Researcher: What surface of the target does this binder cover?

Modeller: It covers the N-terminal helix of a Bacteroidota/Chlorobiota carboxyvinyl-carboxyphosphonate phosphorylmutase, plus a neighbouring helix end and loops. Every structure and outcome here reflects a computed view of the interface, not a measurement.

Researcher: The target sequence is MNNVFDSIRQNELAEKFHALHHKDEMLVLPNAWDSASAKIFEESGFQAIATTSSGISWSCGYKDGEHIPPDLMIEVISRIAHSVKVPVTADIEAGYYGDDIDKYSKFISNVIEAGAVGINLEDGDSKTRRLVDINLQIKKLKSVKEISKQKGVNLFLNARTDAIELAKGDLKTKIQVCIERAKAFEEAGADGIFIPFIKEIETVAELKKAIKLPLNILINDLLNIAELRKLKVNRVSVGGKPMLASLNILRVIARELKNENDWHSLFVKDPNYPQVNNWFV

The starting 89-residue minibinder is DDDEAAEDDALYASFSEEFQEKVRAAYIYLRRNSKFTAKELATGLRQLLKSYKANGIPGGDPKALYDHTRKDLGQSEAAARFAVAVVLA

Modelled complex:
């Protein structure tokens, strides 16, 4: 059981993380999937780190979409959070327990106990591929805020809507659903709004105008970072892309090992063995 | 820093579990009912626990305890509010 000073120190990190969303400079959050990826991001000077549920699931041998056992997800979150001194926010997908509020609430409690100071919680049901009923989602968001108070850690609740992907209708209709859900999530106590899968900068502009809370955008190759900064987007994250990029490097290495006598891709100077070994105790 | 955190943890752990639970309840109460930052609460709690380790855990009237903590001991507002919240927990 954590002592009160641990809770206070975790809440200090939570307070720092909240403040990062309200600066003039856009918050760029790299997504880690293990302790080593978290350490390299911290060493590179990032003030906060997110987790990636796809990266964690793949590294553990599971499909993305809540197929990984929840206890294993908690274990990885804990390892990441305790490996760095900066705030860590956890991508917990839709919360792993559907409409079982008791199990969901225990899971949220465990995420906080693991050391997370924020969460991404989405309203997409991975089994049905539909948006969760708004009243159920509001209940889940309010539960997070109550558990946050009970634990003494002001958890940053980044409420994600999957309406761009999952709502029916044209883009104009999907944007309206995003706005309506964002307003409901704000009233339920969300600290930020996360809307992935946006393909056009004009959609980001419209959402930024309509949504009062800090807005988080998932980057893709159709969006220009300079334009996101110009629009005063509060937060940008990268999802599973760093993990995929690292797998691409492993593919290059694999081709050399199978087909070449020159294995130059193995012999990097930075990071090196003593450097990496000294990251951990 | 790491030395301060270790000292804080050891100090907290030196009290009974019953008292630790009262301090936890007080922390949760102050989080909900004050505007103290985490740093202010940590500083206040450290001040309070060092005093209680040295002098024993006081009882008595919450207002007198608040005044004593602030005026006689010269401790922070957070320490005084912790003292009151612990007695009332």
């Amino acid at each position: 059981m954590n002592n009160v000073f641990d809770s206070i120190r975790q809440n200090e990190l939570a307070e720092k993380f909240h403040a990062l969303h309200h600066k003039d400079e856009m918050l760029v959050l790299p997504n880690a999937w293990d302790s080593a990826s978290a350490k390299i991001f911290e060493e590179s000077g990032f003030q906060a780190i997110a987790t990636t549920s796809s990266g964690i699931s793949w590294s553990c041998g599971y499909k993305d979409g809540e197929h990984i056992p929840p206890d294993l997800m908690i274990e990885v979150i804990s390892r990441i959070a305790h490996s760095v001194k900066v705030p860590v926010t956890a991508d917990i997908e839709a919360g792993y327990y559907g409409d079982d509020i008791d199990k969901y609430s225990k899971f949220i409690s465990n995420v906080i106990e693991a050391g997370a100071v924020g969460i991404n919680l989405e309203d997409g049901d991975s089994k049905t591929r539909r948006l969760v009923d708004i009243n159920l989602q509001i209940k889940k968001l309010k539960s997070v805020k109550e558990i946050s108070k009970q634990k003494g850690v002001n958890l940053f609740l980044n409420a994600r809507t999957d309406a761009i992907e999952l709502a029916k209708g044209d883009l104009k209709t999907k944007i309206q659903v995003c706005i309506e859900r964002a307003k409901a999530f704000e009233e339920a106590g969300a600290d930020g709004i996360f809307i992935p899968f946006i393909k056009e900068i004009e959609t980001v502009a419209e959402l930024k105008k309509a949504i009062k809370l800090p807005l988080n955008i998932l980057i893709n190759d159709l969006l220009n970072i300079a334009e996101l900064r110009k629009l005063k987007v509060n937060r940008v994250s990268v999802g599973g892309k760093p993990m995929l990029a690292s797998l691409n490097i492993l593919r290059v290495i694999a081709r050399e090992l199978k087909n070449e006598n020159d294995w130059h891709s193995l012999f990097v100077k930075d990071p090196n063995y003593p450097q990496v070994n000294n990251w951990f105790v | 820093d790491d030395d301060e955190a270790a000292e804080d943890d050891a100090l907290y752990a030196s009290f009974s579990e019953e008292f630790q639970e009262k301090v936890r309840a007080a922390y949760i109460y102050l989080r909900r009912n004050s505007k103290f930052t985490a740093k202010e609460l940590a500083t206040g709690l450290r001040q309070l626990l060092k005093s209680y380790k040295a002098n024993g855990i006081p009882g008595g009237d919450p207002k007198a305890l608040y005044d004593h903590t602030r005026k006689d001991l010269g401790q922070s507002e957070a320490a005084a509010r912790f003292a009151v919240a612990v007695v009332l927990a």

The first round makes K39→R in the binder's third helix, where lysine has no steady target partner. What happens?

Modeller: It comes out ahead in the prediction and becomes the current lead. R39 forms a salt bridge with target E12, perhaps because arginine reaches farther.

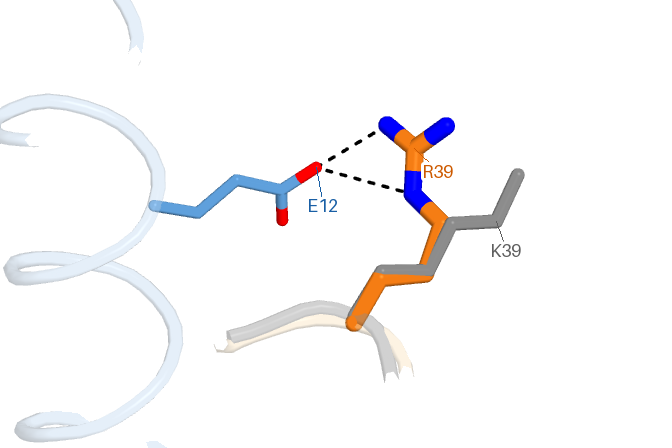
K39→R is shown near target E12, with the old side chain gray, the new one orange and target residues blue. Dashes in these pictures mark polar contacts in a single prediction; the text goes by what most predictions agree on, which may be fewer bonds.

Researcher: In the binder's first helix, D8 rests against target F5. What about D8→F?

Modeller: It is predicted to be very harmful and is dropped. No reliable bound arrangement emerges, so contacts cannot explain why.

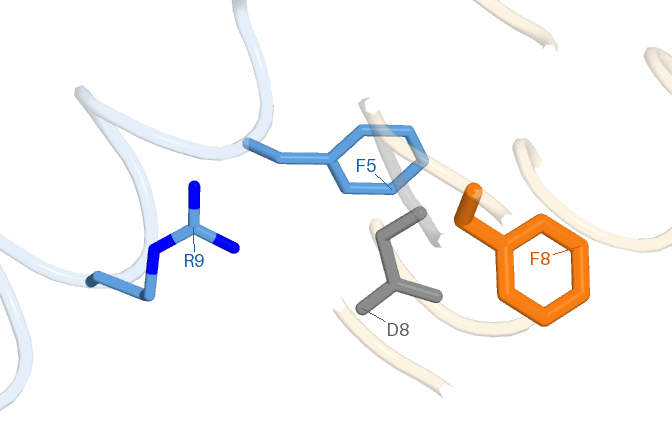
D8→F is shown with target F5 and R9.

Researcher: Binder D2 pairs with target K85, and binder L49 touches target F5. How do D2→R and L49→Y fare together?

Modeller: They fall far behind in the prediction. R2 puts positive charge beside target K85, while Y49 still touches target F5. Repulsion or tyrosine's bulk could be responsible, but neither substitution is isolated.

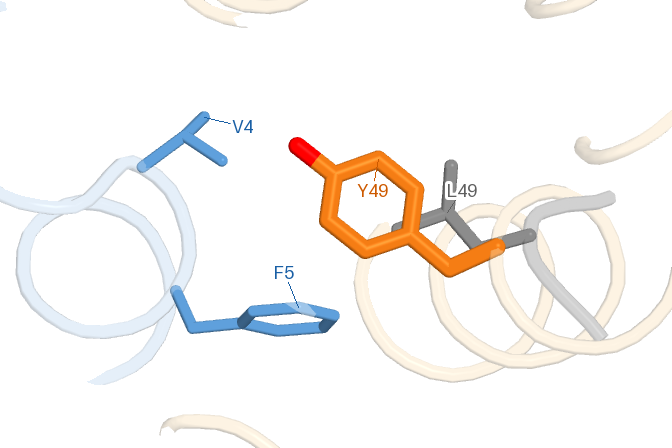
L49→Y is shown with target V4 and F5.

Researcher: In the binder's second helix, R31 grazes target N11, G152 and N154. What does R31→K do?

Modeller: It is predicted to be harmless, without gain, so the current lead stays. Lysine settles against target N11, G152 and V153, but binder A38 loses its backbone hydrogen bond to target E15, possibly cancelling any benefit.

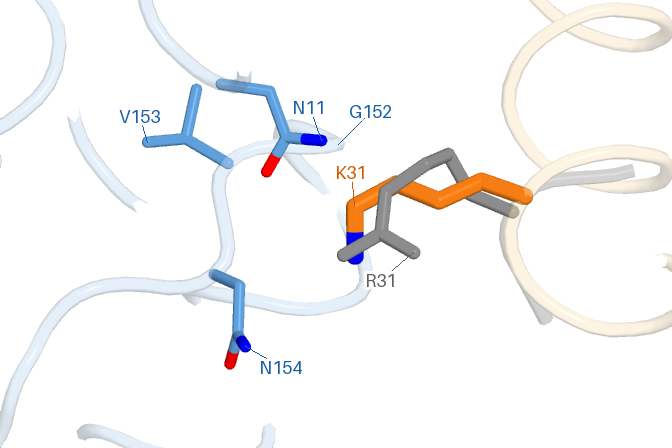
R31→K is shown with target N11, G152, V153 and N154.

Researcher: And A5→D, where the binder's first-helix alanine lies against target R9?

Modeller: The prediction is about level, and alanine stays. Aspartate keeps the contact and adds a salt bridge, which may only repay the cost of shedding water from the charges.

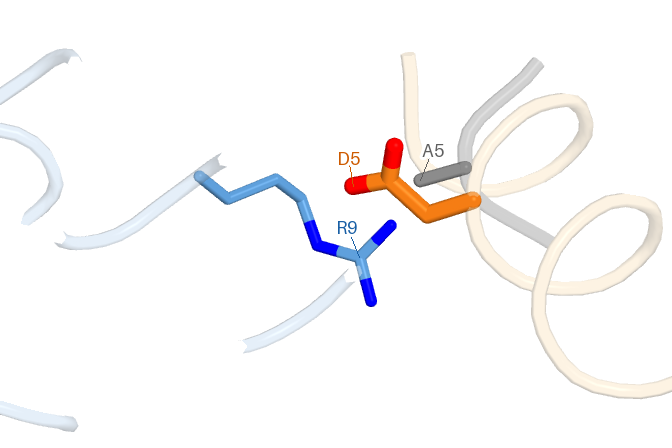
A5→D is shown with target R9.

Researcher: Binder Y12 covers target N3, V4 and F5 and hydrogen-bonds to the backbone of target N2. What follows from Y12→K?

Modeller: It is predicted to destabilize the complex severely, leaving the binder's placement uncertain. A flexible, charged lysine probably cannot replace a ring covering hydrophobic side chains.

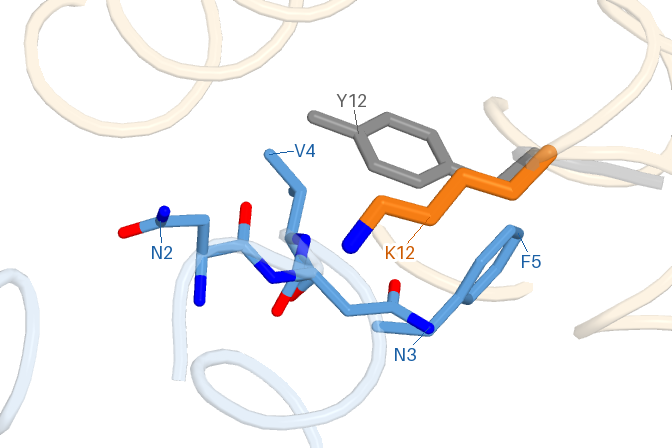
Y12→K is laid onto the earlier design's pose beside target N2, N3, V4 and F5.

Researcher: Binder R24, in the second helix, leans on target V4. How does R24→T compare?

Modeller: It is predicted to diminish binding, so arginine stays. Threonine only brushes that valine, suggesting that arginine's long hydrocarbon stem supplies useful packing.

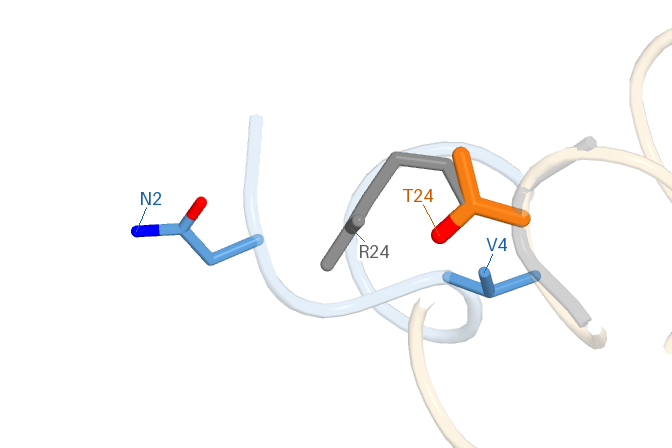
R24→T is shown with target N2 and V4.

Researcher: This round combines A5→Y and Y27→W. Binder A5 touches target R9, while binder Y27 nestles among target V4, S7, I8 and G152, hydrogen-bonding to the glycine's backbone. What results?

Modeller: The pair is predicted to be very harmful, with no dependable pose. Tryptophan lacks tyrosine's hydroxyl and may fit poorly, though the new ring at binder position 5 could also be responsible.

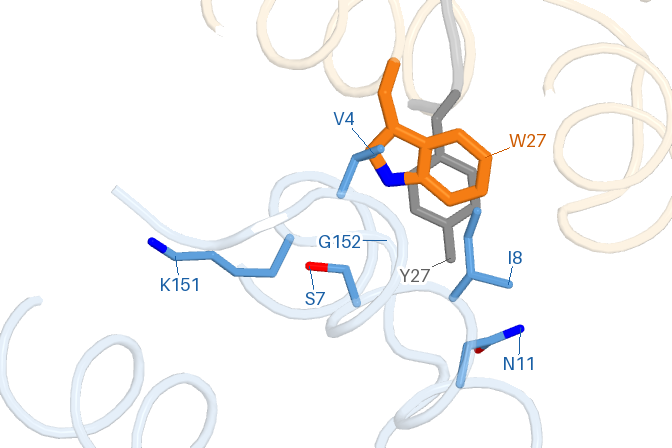
Y27→W is shown with target V4, S7, I8, N11, K151 and G152.

Researcher: What about V23→R, where the binder's second-helix valine meets target V4?

Modeller: It comes out far behind in the prediction. No convincing docking remains, plausibly because a long, charged side chain intrudes on a hydrophobic contact.

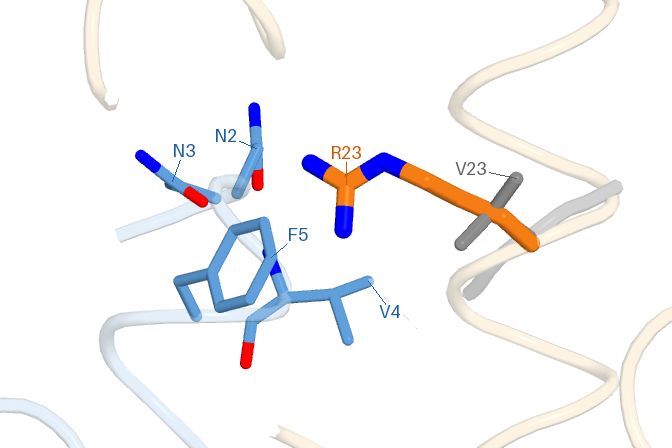
V23→R is laid onto the earlier design's pose near target N2, N3, V4 and F5.

Researcher: In the binder's third helix, A42 skims target F5 and I8, and R46 skims that same phenylalanine. What do A42→F and R46→W do?

Modeller: Together they are predicted to diminish binding sharply. Both rings contact target F5, and F42 also reaches target I8 and R9, while binder A5 loses its contact with R9. These contacts do not readily explain the setback.

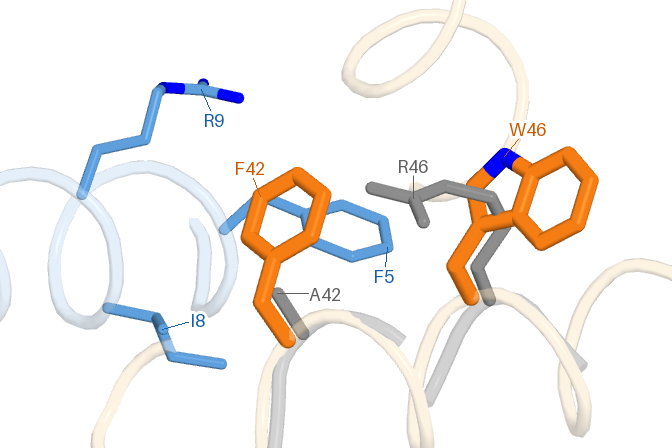
A42→F and R46→W are shown with target F5, I8 and R9.

Researcher: Binder A38 touches target E12 and hydrogen-bonds through its backbone to target E15, while binder R39 pairs with E12. How about A38→S with R39→K?

Modeller: They come out about even in the prediction, so the current lead still carries only K39→R. Serine hydrogen-bonds to target N11 and E15, which may offset the lost salt bridge.

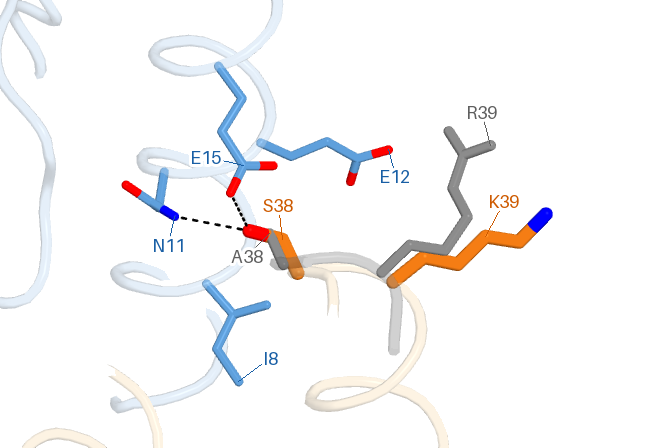
A38→S and R39→K are shown with target I8, N11, E12 and E15.

Researcher: And A38→S with A42→R, replacing the alanine by target E12 and E15 and the one grazing target F5 and I8?

Modeller: The pair is predicted to stabilize the complex, and both join the current lead. S38 hydrogen-bonds to target N11 and E15, retaining the backbone bond. R42 lies along target F5 and I8 and forms a salt bridge with target E12. Arginine's nonpolar stem and charged tip seem suited to this mixed surface, though neither substitution earns credit alone.

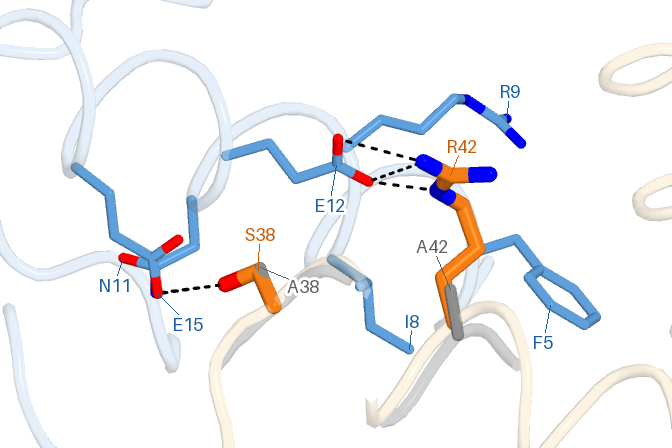
A38→S and A42→R are shown with target F5, I8, R9, N11, E12 and E15.

Researcher: Binder R31 now makes only glancing contact with target N11 and G152. What does R31→F do?

Modeller: It is predicted to boost binding and is carried forward. The ring sits against target N11, K149, G152, V153 and N154, although binder R42 loses contact with target I8. A flat, uncharged ring probably covers this loop region better than arginine or lysine.

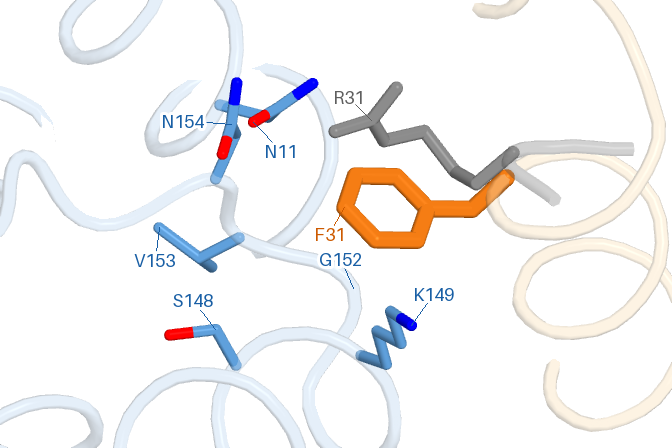
R31→F is shown with target N11, S148, K149, G152, V153 and N154.

Researcher: Binder I28 rests on target K151, and binder L45 on target V4 and F5. What happens with I28→D and L45→R?

Modeller: They are predicted to destabilize the complex greatly, and no trustworthy pose emerges. Burying arginine against the hydrophobic pair is a plausible cause, but losing isoleucine's packing may matter too.

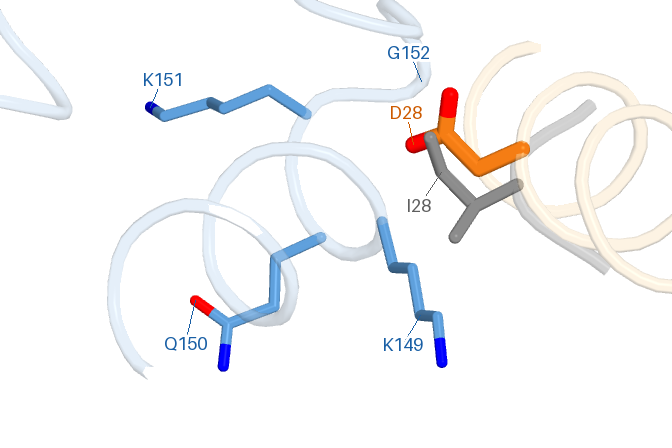
I28→D is laid onto the earlier design's pose beside target K149, Q150, K151 and G152.

Researcher: How does V23→L fare at the contact with target V4?

Modeller: It is predicted to be harmless, but valine stays. Leucine makes only light contact, so avoiding a long, charged side chain here may matter more than close packing.

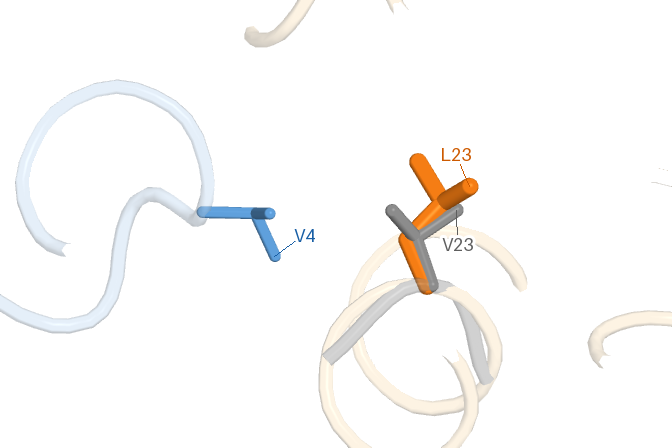
V23→L is shown with target V4.

Researcher: Binder R39 now only brushes target E12. What about R39→K?

Modeller: The prediction hardly moves, and the current lead keeps arginine. Lysine's contact is similarly faint. Binder R42 now supplies the salt bridge to target E12, which probably makes position 39 less important than before.

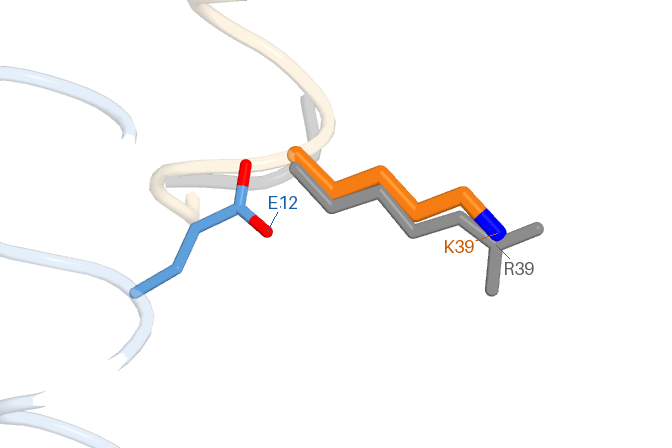
R39→K is shown with target E12.

Researcher: Which design is best overall?

Modeller: The one carrying R31→F, A38→S, K39→R and A42→R. It comes out far ahead of the start in the prediction, with a confidently modelled interface.

Its sequence is DDDEAAEDDALYASFSEEFQEKVRAAYIYLFRNSKFTSRELRTGLRQLLKSYKANGIPGGDPKALYDHTRKDLGQSEAAARFAVAVVLA

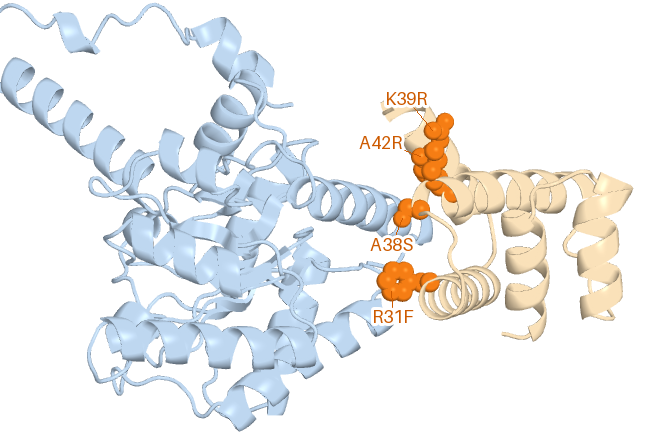
The final complex is shown with the target pale blue, the binder pale orange and side chains differing from the start as orange spheres.

Researcher: What does this target want from a binder?

Modeller: The predictions favor nonpolar cover over target V4, F5 and I8, supplied by binder Y12, V23, Y27, L45, L49 and the long stem of R24. They also favor phenylalanine at binder position 31, against the target loop around G152.

Along the polar edge, they favor an arginine reaching target E12, and serine at binder position 38 together with arginine at 42. The best design also retains salt bridges from binder D2, D9 and R32 to target K85, R9 and E146, respectively.

They disfavor long, positive side chains at binder positions 12 and 23, threonine at 24 and phenylalanine at 8. They also disfavor, as pairs, large rings at 42 and 46 or at 5 and 27, charges at 28 and 45, and D2→R with L49→Y. An added ring or salt bridge does not by itself ensure better predicted binding.